Engineer: The target is a CSD domain-containing protein from the Parcubacteria group.

Target sequence: MPKKEFGTVKFYNIAKSYGFIESDGKDDIFFPFKAFADDVTAGDVRKLKGAKVEFTTEPGKEGKVFVKNLRPVSAKK

Starting minibinder sequence: SLAALREEAEDLRLQIRHVRKFIARKKRILRNAKGGGSEESRRFLRKPIRDGRELERELRRVERRINQ

A model of the two together, with the target as the first chain:
């Protein structure tokens, strides 16, 4: 099972459908629209800049990293 | 307003920095890969490069409005 990771969104450009997640001590992680979990709403996306998020990653060829199941972290459950 | 335009320009500069850094990193990986990287990997760069150029054009438009 993929290991859950956490980060903070630096920005998400809605018109161009991509953004970057800040990773402590590492290069920022690119993510496209299709990285979003199915339950992410348009309202979630509008507030994404600076939001804490959870996600998984899958490695690809030649250093590609595919972000998946990206969603905001709830403050409380 | 002028303050709003300046804020928009700074946001565009932030996005351009990240897109440029991403493209440069991927280009280095492809240069080091056998055969210059896979065709899929080279095609993957088309959109980020296009998006970066569009952001640069938008920044220039905003900067002109600031300076008029």
């Amino acid at each position: 099972m993929p290991k859950k990771e956490f980060g903070t969104v630096k920005f998400y450009n809605i018109a161009k459908s991509y953004g970057f997640i800040e990773s402590d001590g590492k290069d920022d992680i690119f993510f496209p629209f299709k990285a979003f979990a199915d339950d992410v709403t348009a309202g979630d996306v509008r507030k994404l800049k600076g939001a804490k998020v959870e996600f998984t990653t899958e490695p690809g060829k030649e250093g590609k990293v595919f972000v998946k199941n990206l969603r905001p972290v709830s403050a409380k459950k | 307003s002028l303050a709003a335009l300046r804020e928009e320009a700074e946001d565009l500069r932030l996005q351009i920095r990240h897109v440029r850094k991403f493209i440069a990193r991927k280009k280095r990986i492809l240069r080091n890969a056998k055969g210059g990287g896979s065709e899929e990997s080279r095609r993957f760069l088309r959109k980020p490069i296009r998006d970066g150029r569009e952001l640069e054009r938008e920044l220039r438009r905003v900067e002109r409005r600031i300076n008029q």

Analyst: Every structure and outcome here comes from computational prediction, not from an assay.

Engineer: What happens with L to Y at position 55 of the binder?

Analyst: That candidate ranks far lower than the starting design. The binder's L55, in helix 2, rests against target K16. With tyrosine there is no reliable predicted pose, so contacts cannot explain the drop, though the larger ring may fit poorly. L55 stays.

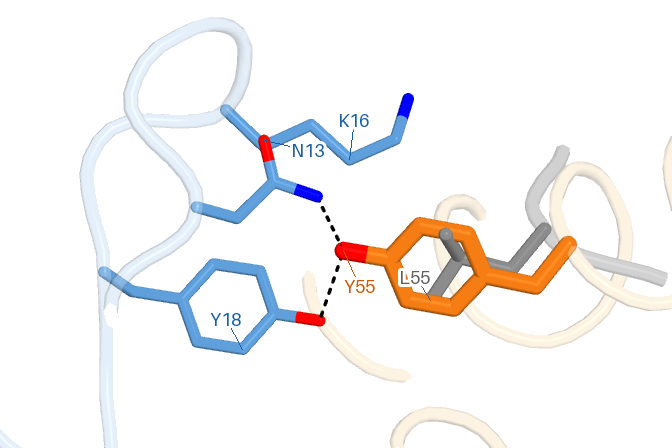
L to Y at binder position 55, with the old side chain in gray, the new one in orange, and target N13, K16 and Y18 in blue. These views use one predicted model apiece and draw its polar contacts as dashes; the text goes by what most predictions agree on, which may be fewer bonds.

Engineer: And H to V at position 18, in helix 1?

Analyst: Predicted binding is much stronger, and this becomes the running best. Histidine lies against target F11, F20 and D28 and hydrogen bonds to D28. Valine gives up D28 but keeps both phenylalanines. A compact nonpolar side chain probably suits those aromatic rings well enough to outweigh the lost hydrogen bond.

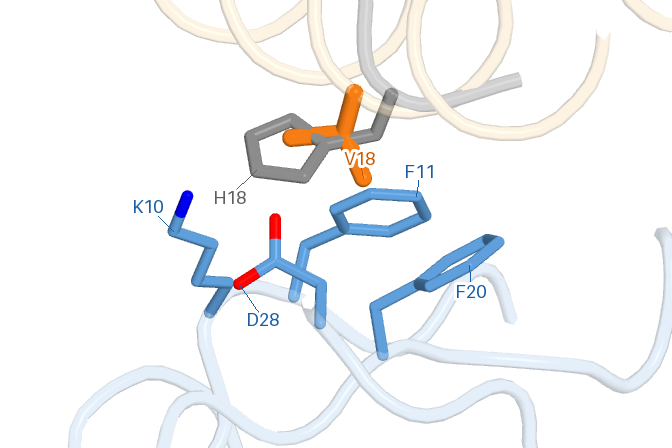
H to V at binder position 18, with target K10, F11, F20 and D28.

Engineer: With V18 carried forward, what does E to D at position 54 do?

Analyst: It ranks about the same, so the running best keeps E54. Either acid at this helix 2 position forms a salt bridge with target K16. The binder's D51 also gains a bridge to that lysine, without evident net benefit.

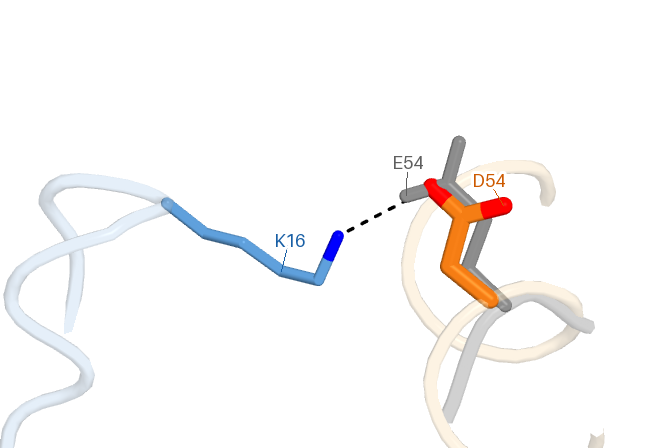
E to D at binder position 54, with target K16.

Engineer: How about E to R at position 54?

Analyst: It scores far below the running best and is dropped. The salt bridge gives way to a positive side chain close to the positive target K16. Since the shorter acid is tolerated, the likely cause is the switch from attraction to repulsion.

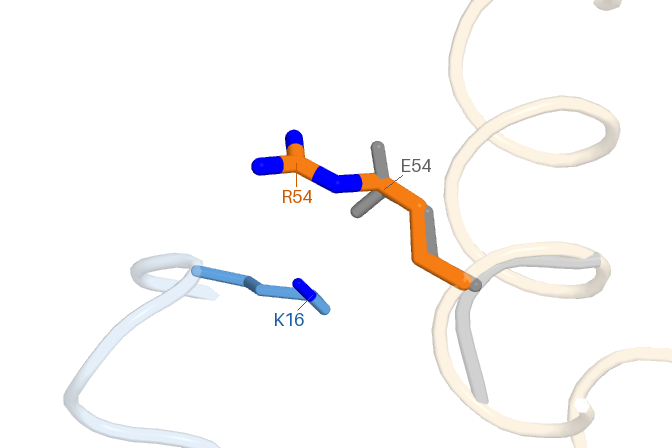
E to R at binder position 54, with target K16.

Engineer: What about D to F at position 51, a turn earlier in that helix?

Analyst: This is predicted to impair binding, so D51 stays. Both side chains sit against target K16 and Y18, but with phenylalanine the binder's L55 loses its contact with K16. The ring may disturb the neighboring fit, and it also removes a negative charge beside the lysine.

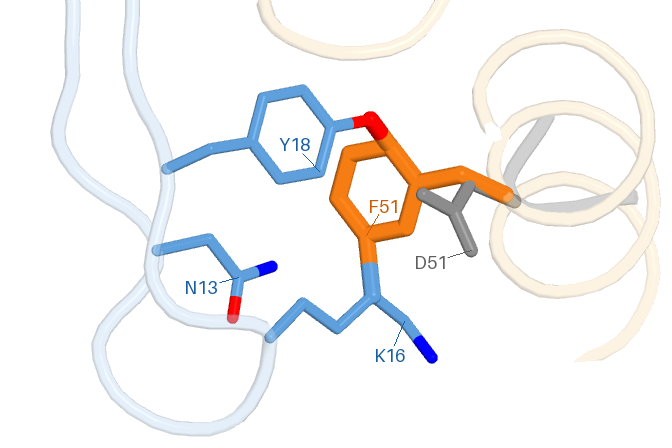
D to F at binder position 51, with target N13, K16 and Y18.

Engineer: How does L to A at position 14 fare?

Analyst: It ranks much lower, and L14 is retained. This helix 1 leucine only grazes target K10 and K49. Alanine has no consistent contact with the target, while binder V18 picks up one with K10. Those small shifts do not account for so large a drop.

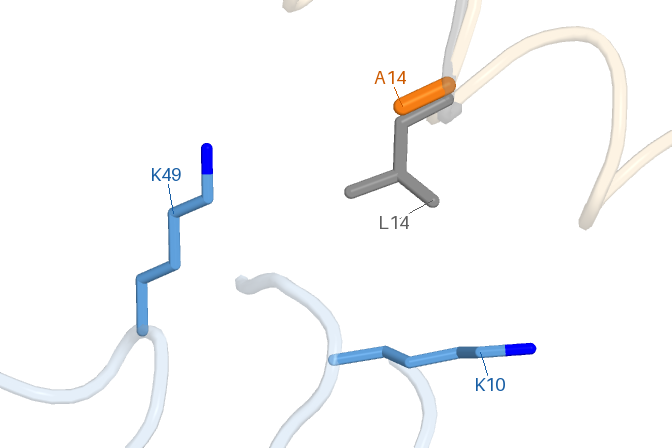
L to A at binder position 14, with target K10 and K49.

Engineer: Further along helix 1, what comes of F to V at position 22?

Analyst: Predicted binding is far weaker, so F22 remains. Its ring lies against target F20 and F30, two aromatic residues on the target's strands. The valine candidate cannot be placed on the target with confidence. Valine plausibly lacks the reach and broad surface needed to cover those rings from here.

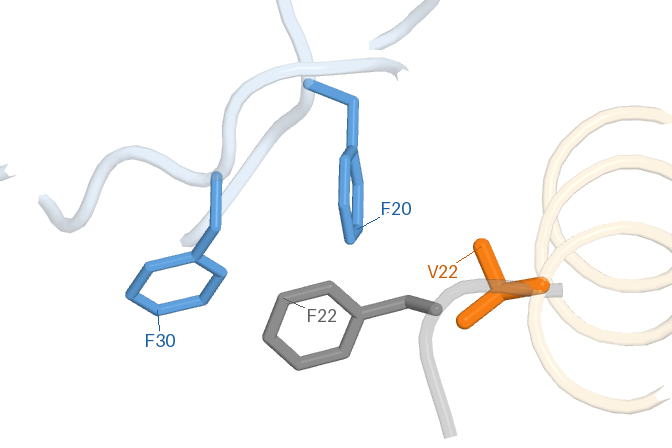
F to V at binder position 22, with target F20 and F30.

Engineer: What is the outcome of Q to M at position 15?

Analyst: The candidate scores far below the running best and is set aside. From helix 1, glutamine leans on target F11 and hydrogen bonds to target N13. Methionine is similar in length and keeps the F11 contact, but loses the hydrogen bond, which suggests that the amide matters.

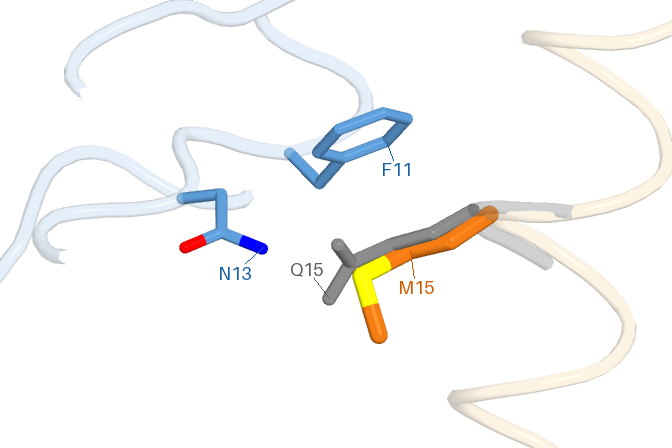
Q to M at binder position 15, with target F11 and N13.

Engineer: And Q to T at position 15?

Analyst: That ranks far lower too, leaving Q15 in place. The predicted pose is too uncertain to assign contacts to threonine. It is polar, but probably too short to span target F11 and N13 as glutamine does, and its branching near the backbone is generally less favorable in a helix.

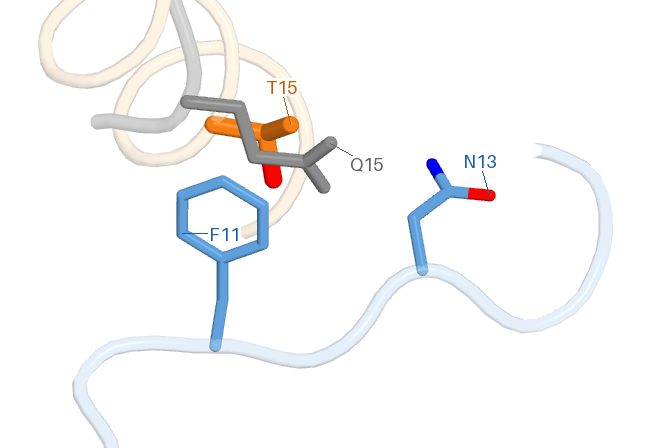
Q to T at binder position 15, with target F11 and N13.

Engineer: In helix 2, what does S to D at position 41 do?

Analyst: It is predicted to impair binding severely, and S41 is kept. Serine hydrogen bonds to target E62, whereas aspartate forms a salt bridge with target K64 instead. A charged aspartate cannot donate serine's hydrogen bond and may repel E62, costs that the new bridge apparently does not cover.

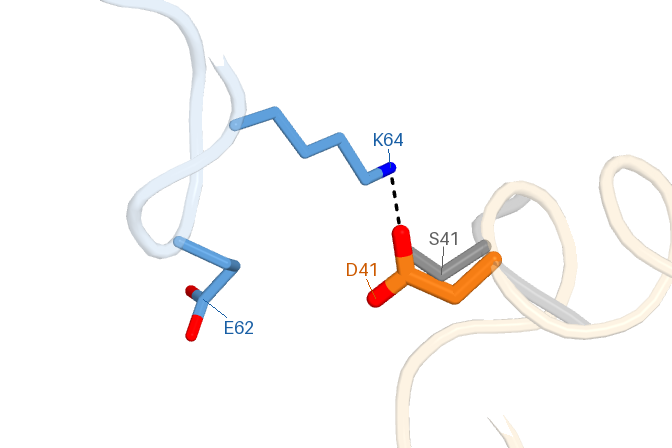
S to D at binder position 41, with target E62 and K64.

Engineer: How does K to Q at position 26 compare?

Analyst: It ranks higher and becomes the running best. Lysine, in helix 1, hydrogen bonds to the backbone of target G63, while glutamine only brushes E62, G63 and K64. New contacts appear elsewhere: binder L30 meets target E62, binder E40 forms a salt bridge with target K64, and binder F44 reaches target F30. The benefit may be indirect, with the binder settling better around this target loop once the lysine is gone.

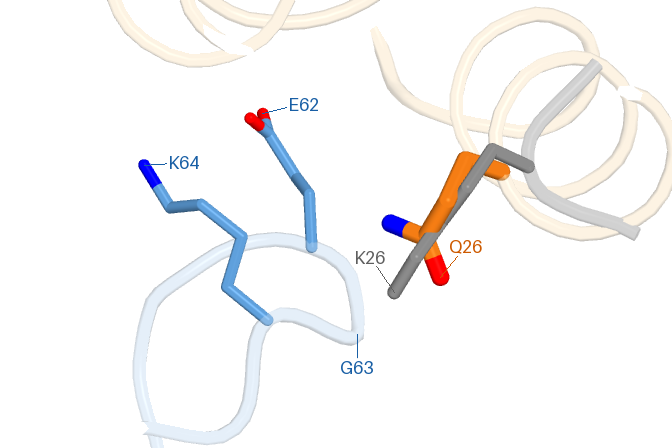
K to Q at binder position 26, with target E62, G63 and K64.

Engineer: On the design with V18 and Q26, what about F to P at position 44?

Analyst: Predicted binding is much weaker, so F44 stays. Phenylalanine contacts target F30 and K64, while proline hardly reaches K64. Target E62 also loses its contacts with binder I29 and L30 and its backbone hydrogen bond with binder S38. Besides removing the ring, proline may distort helix 2, which would explain why the losses spread.

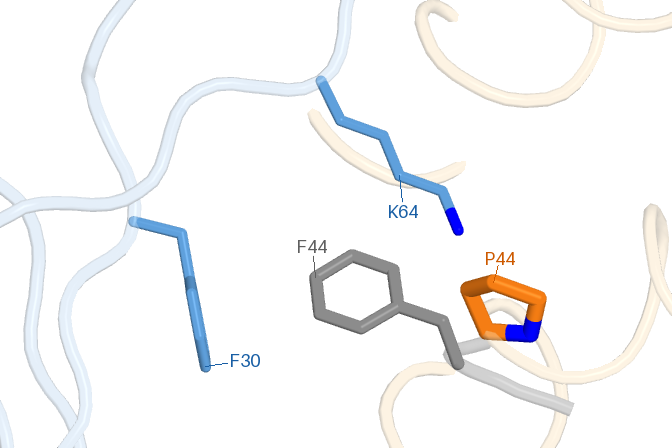
F to P at binder position 44, with target F30 and K64.

Engineer: What happens with P to M at position 48?

Analyst: This candidate scores above the running best and replaces it. Proline makes no lasting target contact, but methionine extends from helix 2 onto target Y18, F20 and F30. Binder D51 also gains a salt bridge with K16 and a hydrogen bond to Y18. In exchange, binder V19 leaves target Y18, binder F44 leaves target K64, and binder K47 loses its hydrogen bond to the K16 backbone. Covering the aromatic patch with a flexible nonpolar chain probably outweighs those losses, and removing proline may also steady the helix.

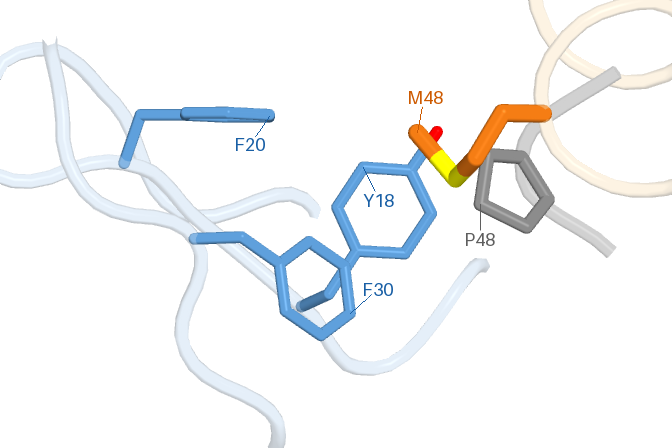
P to M at binder position 48, with target Y18, F20 and F30.

Engineer: With M48 carried forward as well, how does D to N at position 11 fare?

Analyst: The ranking is essentially unchanged, and D11 stays. Its salt bridge from helix 1 to target K49 becomes a hydrogen bond with asparagine. A polar partner seems sufficient for this lysine, even without a charge.

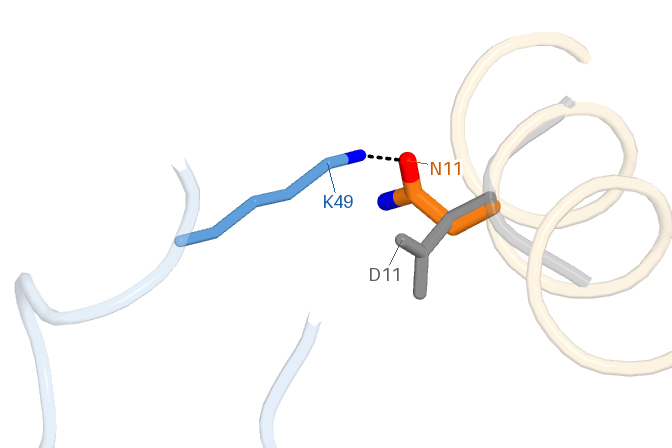
D to N at binder position 11, with target K49.

Engineer: And K to R at position 21?

Analyst: It scores about level with the running best, which keeps K21. This helix 1 lysine has only a glancing contact with target D27. Arginine comes close to the positive target K10 without a clear penalty, perhaps because solvent screens the like charges.

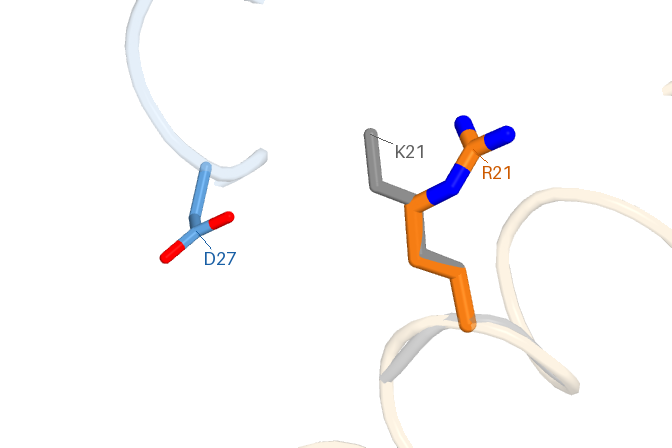
K to R at binder position 21, with target D27.

Engineer: What about A to N at position 33, in the loop between the binder's helices?

Analyst: Predicted binding is about the same, so A33 is retained. Both residues merely skim target E62, and the added amide finds no clear partner on the target.

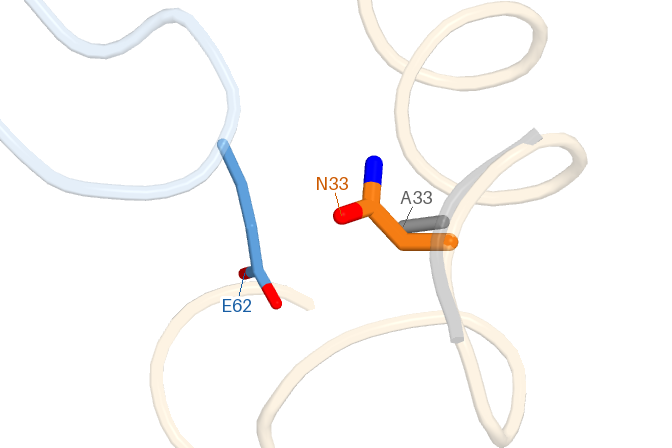
A to N at binder position 33, with target E62.

Engineer: What does Q to L at position 15 give?

Analyst: It ranks far lower and is not kept. Leucine preserves the contact with target F11 but cannot hydrogen bond to N13 through its side chain, and binder V18 gains a contact with target K10. Taken with methionine and threonine, this suggests that the position needs both glutamine's reach and its polar tip.

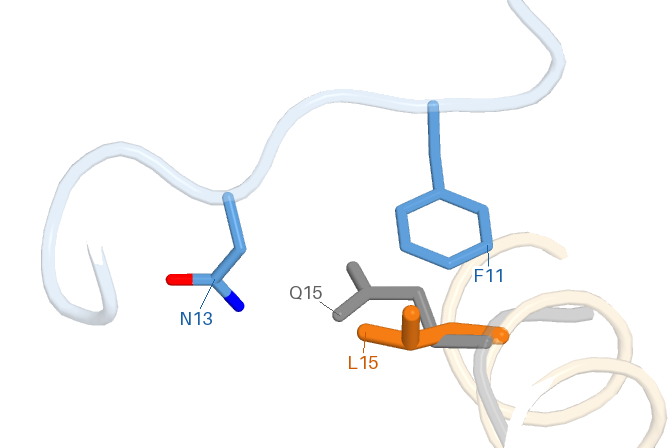
Q to L at binder position 15, with target F11 and N13.

Engineer: How does E to D at position 54 fare on the current running best?

Analyst: Again it ranks about equal, and E54 stays. The salt bridge to target K16 persists with the shorter side chain, so charge appears to matter more than length here.

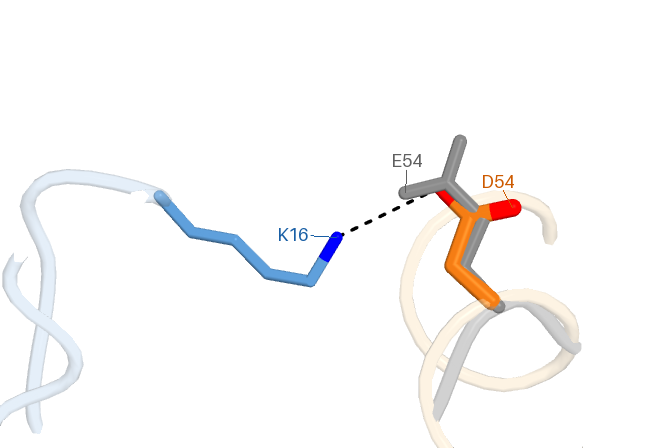
E to D at binder position 54, shown beside target K16.

Engineer: Which design is best overall?

Analyst: The one combining H to V at position 18, K to Q at position 26 and P to M at position 48. It ranks far higher than the start, and its interface is predicted with confidence.

Final sequence: SLAALREEAEDLRLQIRVVRKFIARQKRILRNAKGGGSEESRRFLRKMIRDGRELERELRRVERRINQ

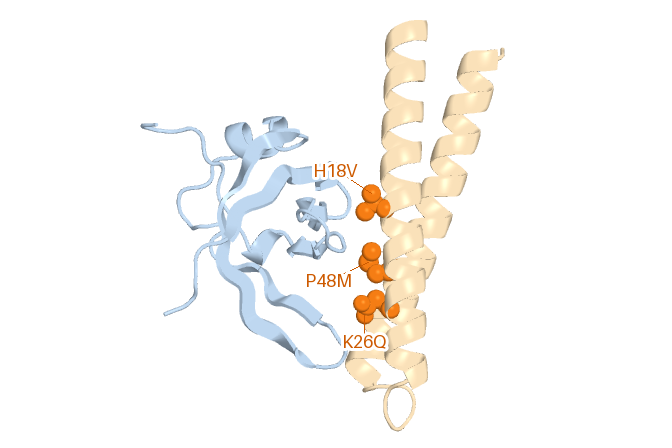
The whole final complex, with the target in pale blue, the binder in pale orange, and side chains that differ from the start as orange spheres.

Engineer: So what does this target want from a binder?

Analyst: The predictions favor nonpolar cover for the target's aromatic face of F11, Y18, F20 and F30, sized to each site. On the binder, that means a compact valine at 18, aromatic rings at 22 and 44, and a long, flexible methionine at 48.

Around that core they favor matched polar partners: glutamine at 15 for target N13, serine at 41 for target E62, and acids at 51 and 54 for target K16, with either acid serving at 54. Neutral glutamine is preferred to lysine at 26. The leucines at 14 and 55 are worth keeping, although contacts do not explain the importance of 14. Positions 11, 21 and 33 tolerate the one change tried at each.

The predictions argue against a positive charge at 54, an acid at 41, aromatic rings at 51 or 55, proline at 44 or 48, smaller side chains at 14 or 22, and giving up the amide at 15.